Side-chain replacements in a nanobody directed at a BrnT family toxin

The surface covered by the nanobody comprised a helix of a bacterial BrnT family toxin, the loop following it, the toxin's N-terminal segment, and neighbouring strands and loops. All structures and changes in binding described here were computed, and none was checked by experiment.

The target sequence was: MTPLQLRFVDNAFKHGVTEDEIWEVFLNRNLSCVIVLYRKSGAEKIYNALGASEAGRYLVIGFVKETERTYRVIHANDMKDFERKRFKKLRHKK

The starting nanobody sequence was: QVQLQESGGGLVQAGGSLRLSCAASGSVLSDALPGWYRQAPGKEREFVAAIGSGTRPNYADSVKGRFTISRDNAKNTVYLQMNSLKPEDTAVYYCAVIVDIILGIGYWGQGTQVTVSS

Backbone model:
């Protein structure tokens, strides 16, 4: 049995985003998480998750899919102002 | 195809307890990230609890210390023990699973009503 897993590279936490906040973005389905393909680098696809933590912190989480069950988080940052405005607009259209 | 069926809802007085169950068809819970979400009348659906990778649970701040999520893999069932219930906990409670982080929640149950009277 292989549960769904996140792995974190060392740099994923450099901008003060915690593991718990990253999980909250993925788990908080109250219209707060949008996942987009950010870049294709060779055979590897890099995704961004845009969402909010439980406390309302707006985050962008960069990750890749390693296996069917495992994802590698490569960075997590606060949203820039224009990303926050876009995210709020997309959230309200739901 | 996966089906999720919630049970255990009902009417309870404030301060009381309920235990919700979510039975899944197949082996989806062993391969997925199951959780509970709720929707009160006139409000958006919100996260309540999930039991993540390696059995570490995650809770919404509003329920921490009062609710406990657990799983029984032999029965393919996830539970939500709800203690010290408040009228504000009144909602339809949904079981849901994330099977793919990119796709998000892949399956929803039909919901079970929890009503907490003052």
């Amino acid at each position: 049995m292989t549960p769904l897993q996140l792995r974190f590279v060392d740099n994923a936490f450099k901008h003060g985003v915690t593991e718990d906040e990253i999980w909250e973005v993925f788990l908080n389905r109250n219209l707060s998480c949008v996942i987009v393909l950010y870049r294709k680098s060779g055979a590897e696809k890099i995704y961004n998750a845009l969402g909010a933590s439980e406390a309302g912190r707006y985050l962008v989480i960069g990750f890749v899919k390693e296996t069917e069950r495992t994802y590698r988080v490569i960075h997590a940052n606060d949203m820039k102002d224009f990303e926050r405005k876009r995210f709020k607009k997309l959230r309200h259209k739901k | 195809q996966v089906q999720l069926q919630e049970s255990g809802g009902g009417l309870v007085q404030a301060g009381g307890s309920l235990r919700l169950s979510c039975a899944a068809s197949g082996s989806v819970l062993s391969d997925a990230l199951p959780g509970w979400y709720r929707q009160a009348p006139g409000k958006e659906r919100e996260f309540v609890a999930a039991i993540g990778s390696g059995t570490r649970p995650n809770y919404a701040d509003s329920v921490k210390g009062r609710f406990t999520i657990s799983r029984d893999n032999a029965k393919n069932t996830v539970y939500l023990q709800m203690n010290s219930l408040k009228p504000e906990d009144t909602a339809v409670y949904y079981c849901a699973v994330i099977v793919d982080i990119i796709l998000g929640i892949g399956y929803w149950g039909q919901g079970t009503q929890v009503t907490v009277s003052s």

Residues were numbered sequentially along each chain, not by an antibody scheme. Each variant was made from, and compared with, the best design so far, termed the reference.

Introduced into the binder, D to I at position 100 gave a predicted affinity that was severely compromised. In CDR3, D100 had formed a salt bridge with target K65 and a hydrogen bond to target Y71. An isoleucine side chain can make neither, which may explain why no reliable pose emerged.

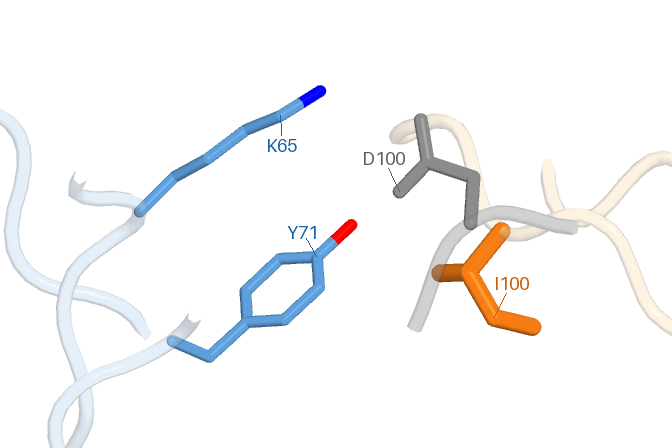
D to I at position 100, overlaid on the reference pose, with the old side chain gray, the new one orange, and target K65 and Y71 blue. Throughout, dashed lines are the polar contacts of just the one model drawn; a bond that most other predictions lack is treated as absent in the text.

What I to A at position 101 produced was much weaker predicted binding. This CDR3 isoleucine had rested against target L4, F26, F63 and Y71. The variant could not be placed with confidence, probably because alanine was too small to cover that hydrophobic patch.

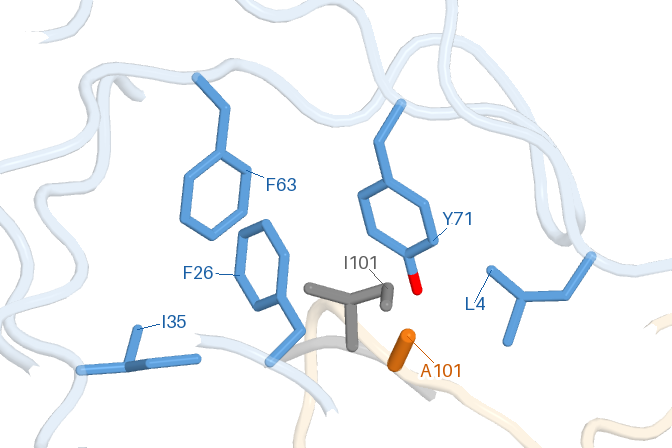
I to A at position 101, overlaid on the reference pose, with target L4, F26, F63 and Y71.

In brief, the prediction for R to Y at position 56 with I to A at position 98 was far worse. R56 in CDR2 had formed salt bridges with target E19 and D20, while I98 in CDR3 had grazed target L4, F26 and L27. The pose became uncertain, and neither replacement could be blamed individually.

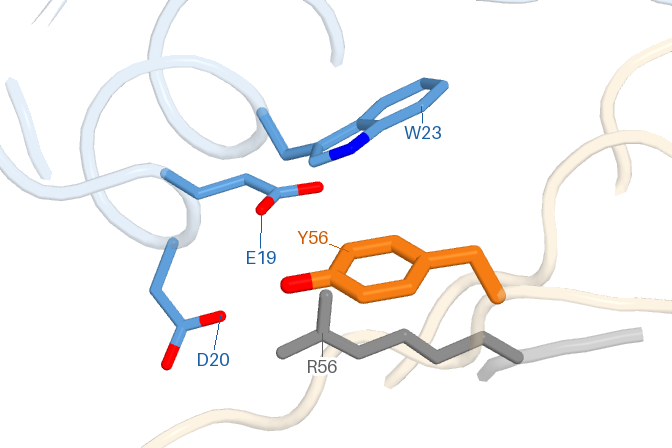
R to Y at position 56, with target E19, D20 and W23.

With S to N at position 53, predicted affinity was essentially conserved. The CDR2 serine had lain against target Q5, whereas asparagine only brushed target L4, and binder D31 lost its backbone hydrogen bond to target R69. These contacts appeared to matter little, and the reference was kept.

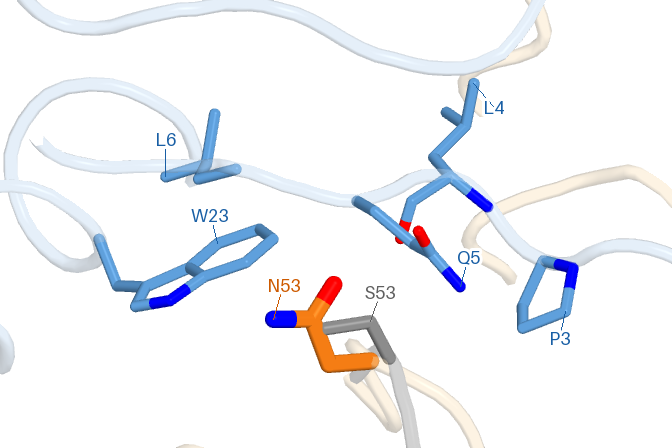
S to N at position 53, with target P3, L4 and Q5.

The replacement of I to E at position 102 produced far weaker modelled binding. I102 in CDR3 had nestled among target Y47, F63, K65 and Y71. No dependable pose was found, plausibly because burying a carboxylate among aromatic rings is costly, even near a lysine.

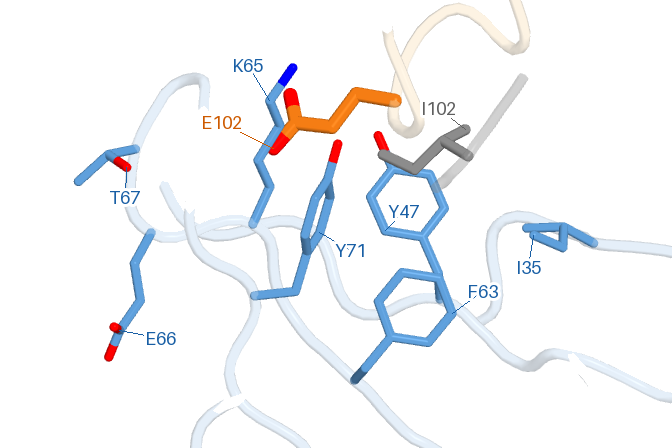
I to E at position 102, overlaid on the reference pose, with target Y47, F63, K65 and Y71.

In a word, R to P at position 56 was predicted to be neutral. Proline gave up the salt bridges to target E19 and D20 without making a stable contact, and the backbone bond from binder D31 to target R69 was lost. The salt bridges thus seemed dispensable, although proline was not carried forward.

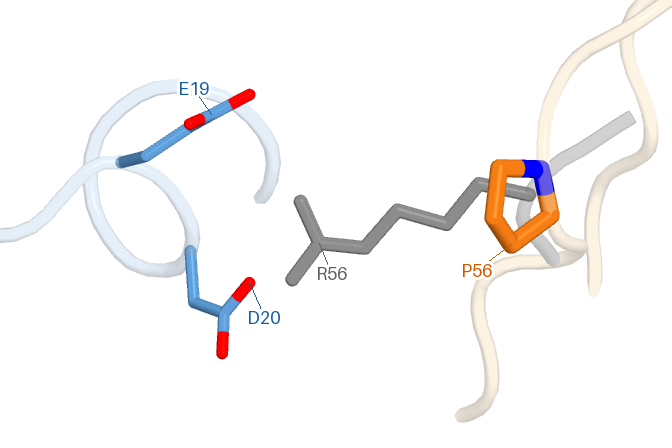
R to P at position 56, with target E19 and D20.

Introduced together, S to T at position 53, R to Y at position 56 and D to N at position 100 compromised predicted affinity. The original residues had engaged target Q5, the E19 and D20 pair, and K65 and Y71, respectively. Removing the charge at position 100 may have contributed, but the variant had no trustworthy pose to examine.

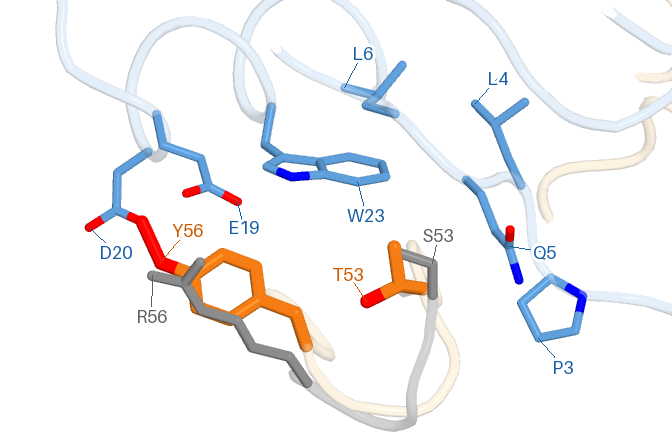
S to T at position 53 and R to Y at position 56, with target Q5, E19, D20 and W23.

What S to A at position 30, D to Y at position 31 and D to Y at position 100 produced was much weaker computed binding. In CDR1, S30 had skimmed the target's N-terminus and D31 had contacted target R69. No convincing pose remained. Losing the polar bonds of D100 was a plausible cause, though not an isolated one.

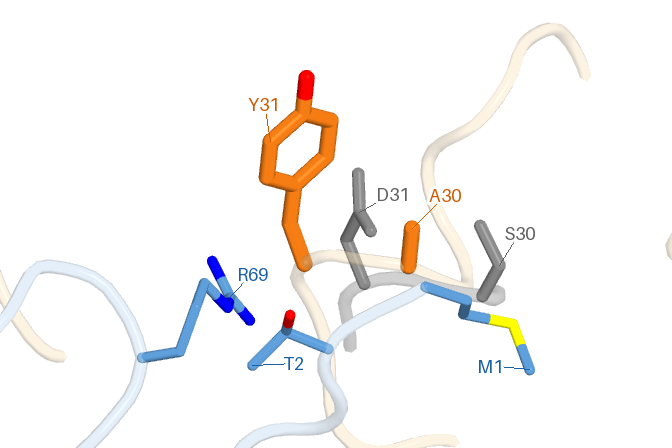
S to A at position 30 and D to Y at position 31, overlaid on the reference pose, with target M1, T2 and R69.

Put briefly, G to L at position 52 was predicted to be far better. The CDR2 glycine had made no persistent contact, whereas leucine reached W23 and L27 on the target helix. Binder I101 also gained contact with target W23, while losing its backbone hydrogen bond to target Y71. Burial of additional hydrophobic surface probably explained the gain, and this variant became the reference.

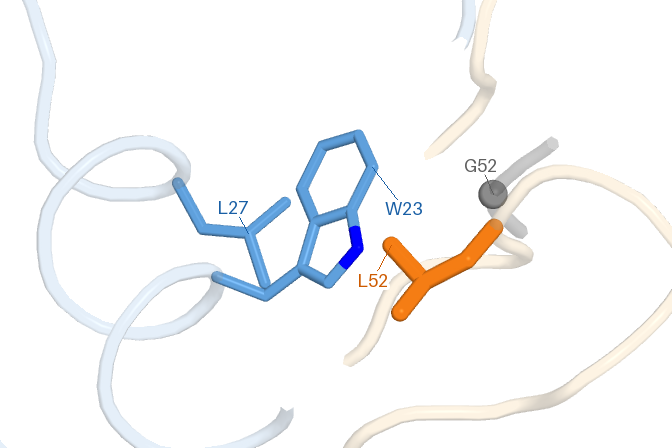
G to L at position 52, with target W23 and L27.

Placed in this reference, S to N at position 53 and I to W at position 98 lowered predicted affinity. N53 met target Q5 and bonded to the backbone of target L6, but W98 lost the isoleucine's contact with target L27, and binder I101 parted from target L6, W23 and F63. Since N53 alone had earlier been neutral, the bulky tryptophan was the likelier cause.

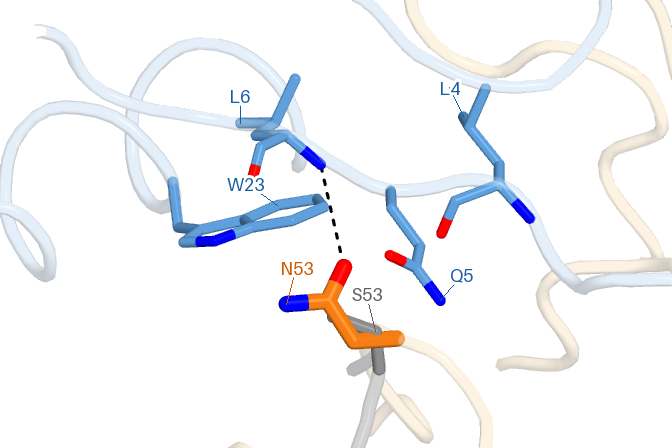
S to N at position 53, with target L4, Q5, L6 and W23.

What D to A at position 100 produced was far weaker predicted binding. In this reference, D100 had hydrogen bonded to target Y71 without the earlier salt bridge. Alanine left the pose unresolved, suggesting that the aspartate mattered beyond its pairing with target K65.

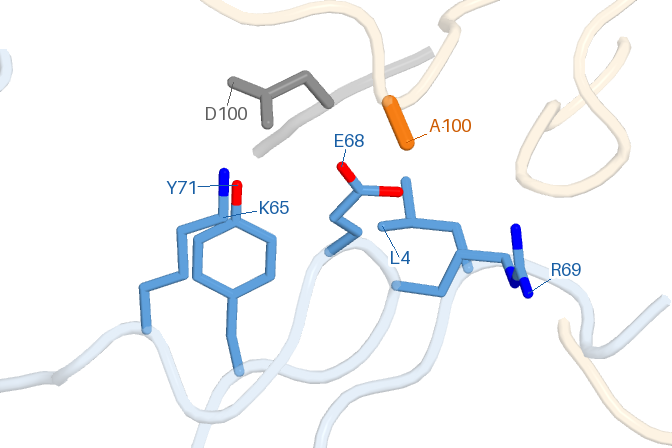
D to A at position 100, overlaid on the reference pose, with target K65 and Y71.

In a word, the prediction for A to N at position 32 with I to L at position 102 was better. N32 in CDR1 hydrogen bonded to target R69, where alanine had made no lasting contact. L102 kept the contacts with target Y47, F63 and Y71 and added target I35. Either could have helped, and both were carried forward.

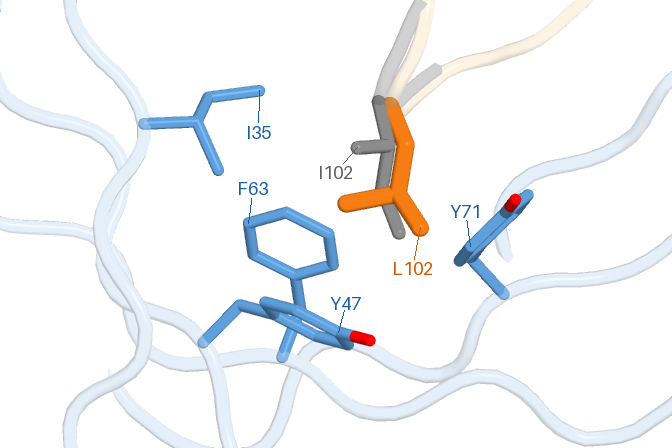
I to L at position 102, with target I35, Y47, F63 and Y71.

Introduced jointly, L to H at position 52 and D to L at position 100 greatly reduced predicted affinity. A more polar ring replaced the leucine covering target W23 and L27, and the side chain bonding to target Y71 was removed. No reliable pose was obtained, and earlier variants made both replacements suspect.

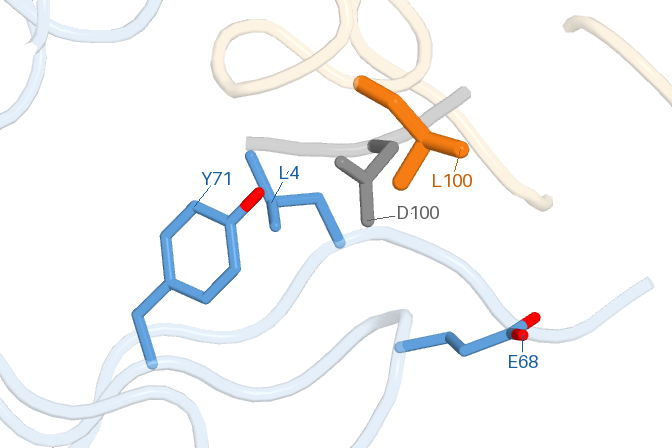
D to L at position 100, with target L4, E68 and Y71.

The pairing of N to K at position 32 with I to V at position 101 produced weaker modelled binding. Lysine lost the hydrogen bond to target R69, whose charge it shares. The shorter valine retained target L4, F26, F63 and Y71 but no longer reached target L6. Either loss could have been responsible.

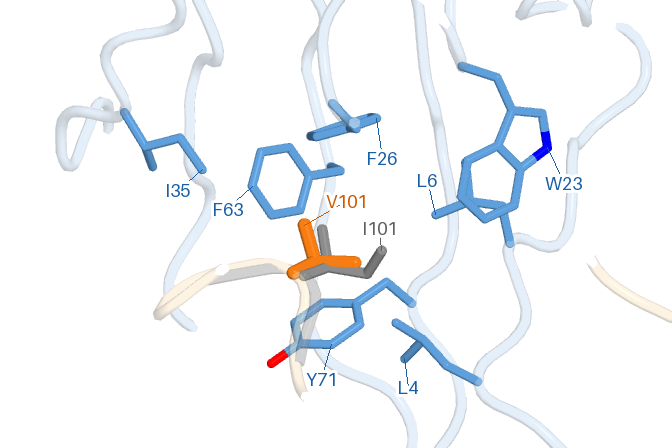
I to V at position 101, with target L4, L6, F26, F63 and Y71.

Summed up, D to I at position 31, G to S at position 54 and N to F at position 58 were predicted to be better. I31 preserved the aspartate's contacts with target M1, L4 and R69, and position 54 still made no steady contact. In CDR2, N58 had touched only target L27, whereas F58 also covered target D20 and W23, making it a likely but unproven source of the gain. Nearby, target L27 exchanged its contact with binder L52 for one with binder L33. All three replacements entered the reference.

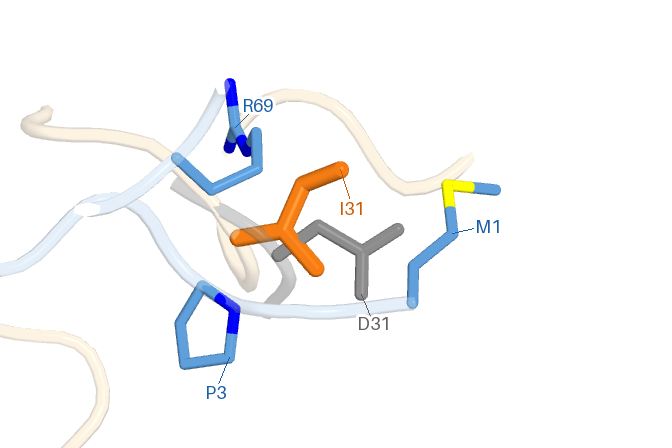
D to I at position 31, with target M1, P3 and R69.

Introduced into the binder, A to L at position 50, S to G at position 53 and V to Y at position 99 gave a severely compromised predicted affinity. Position 50 still met target L27, position 99 still only grazed target L4 and R69, and glycine lost the serine's contact with target P3. Elsewhere, binder L33 and I98 left target L27, binder R45 left target L31, and binder D61 approached the like charge of target E24. Crowding by L50 might have shifted the interface, but the contacts did not clearly explain so large a loss.

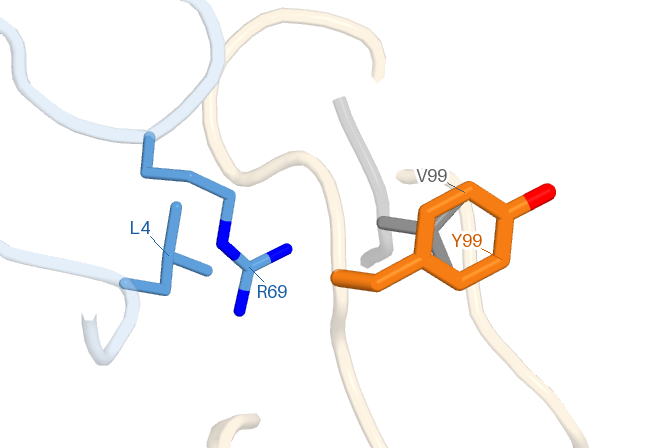
V to Y at position 99, with target L4 and R69.

The best design overall carried I31, N32, L52, S54, F58 and L102, and was predicted, with a confident pose, to bind far better than the starting nanobody.

Its sequence was: QVQLQESGGGLVQAGGSLRLSCAASGSVLSINLPGWYRQAPGKEREFVAAILSSTRPFYADSVKGRFTISRDNAKNTVYLQMNSLKPEDTAVYYCAVIVDILLGIGYWGQGTQVTVSS

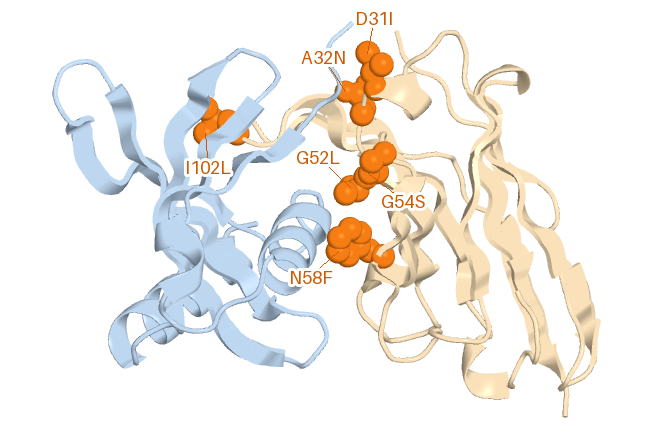
The final complex, with the target pale blue, the binder pale orange, and side chains differing from the start as orange spheres.

Taken together, the predictions favored hydrophobic coverage of two regions of the target. Around target W23 and L27, leucine at binder position 52 gave the only isolated gain, and it was accompanied by L33, F47, A50, F58 and I98. Against target F26, Y47, F63 and Y71, the preference was for sizeable aliphatic side chains, with isoleucine at binder position 101 and leucine or isoleucine at 102. Among polar contacts, the predictions favored aspartate at 100, bonded to target Y71, and possibly asparagine at 32, bonded to target R69, while binder positions 53 and 56 tolerated some change. They argued against replacing D100, shortening I101 or placing an acid at 102 and, less certainly, against altering I98 or enlarging A50.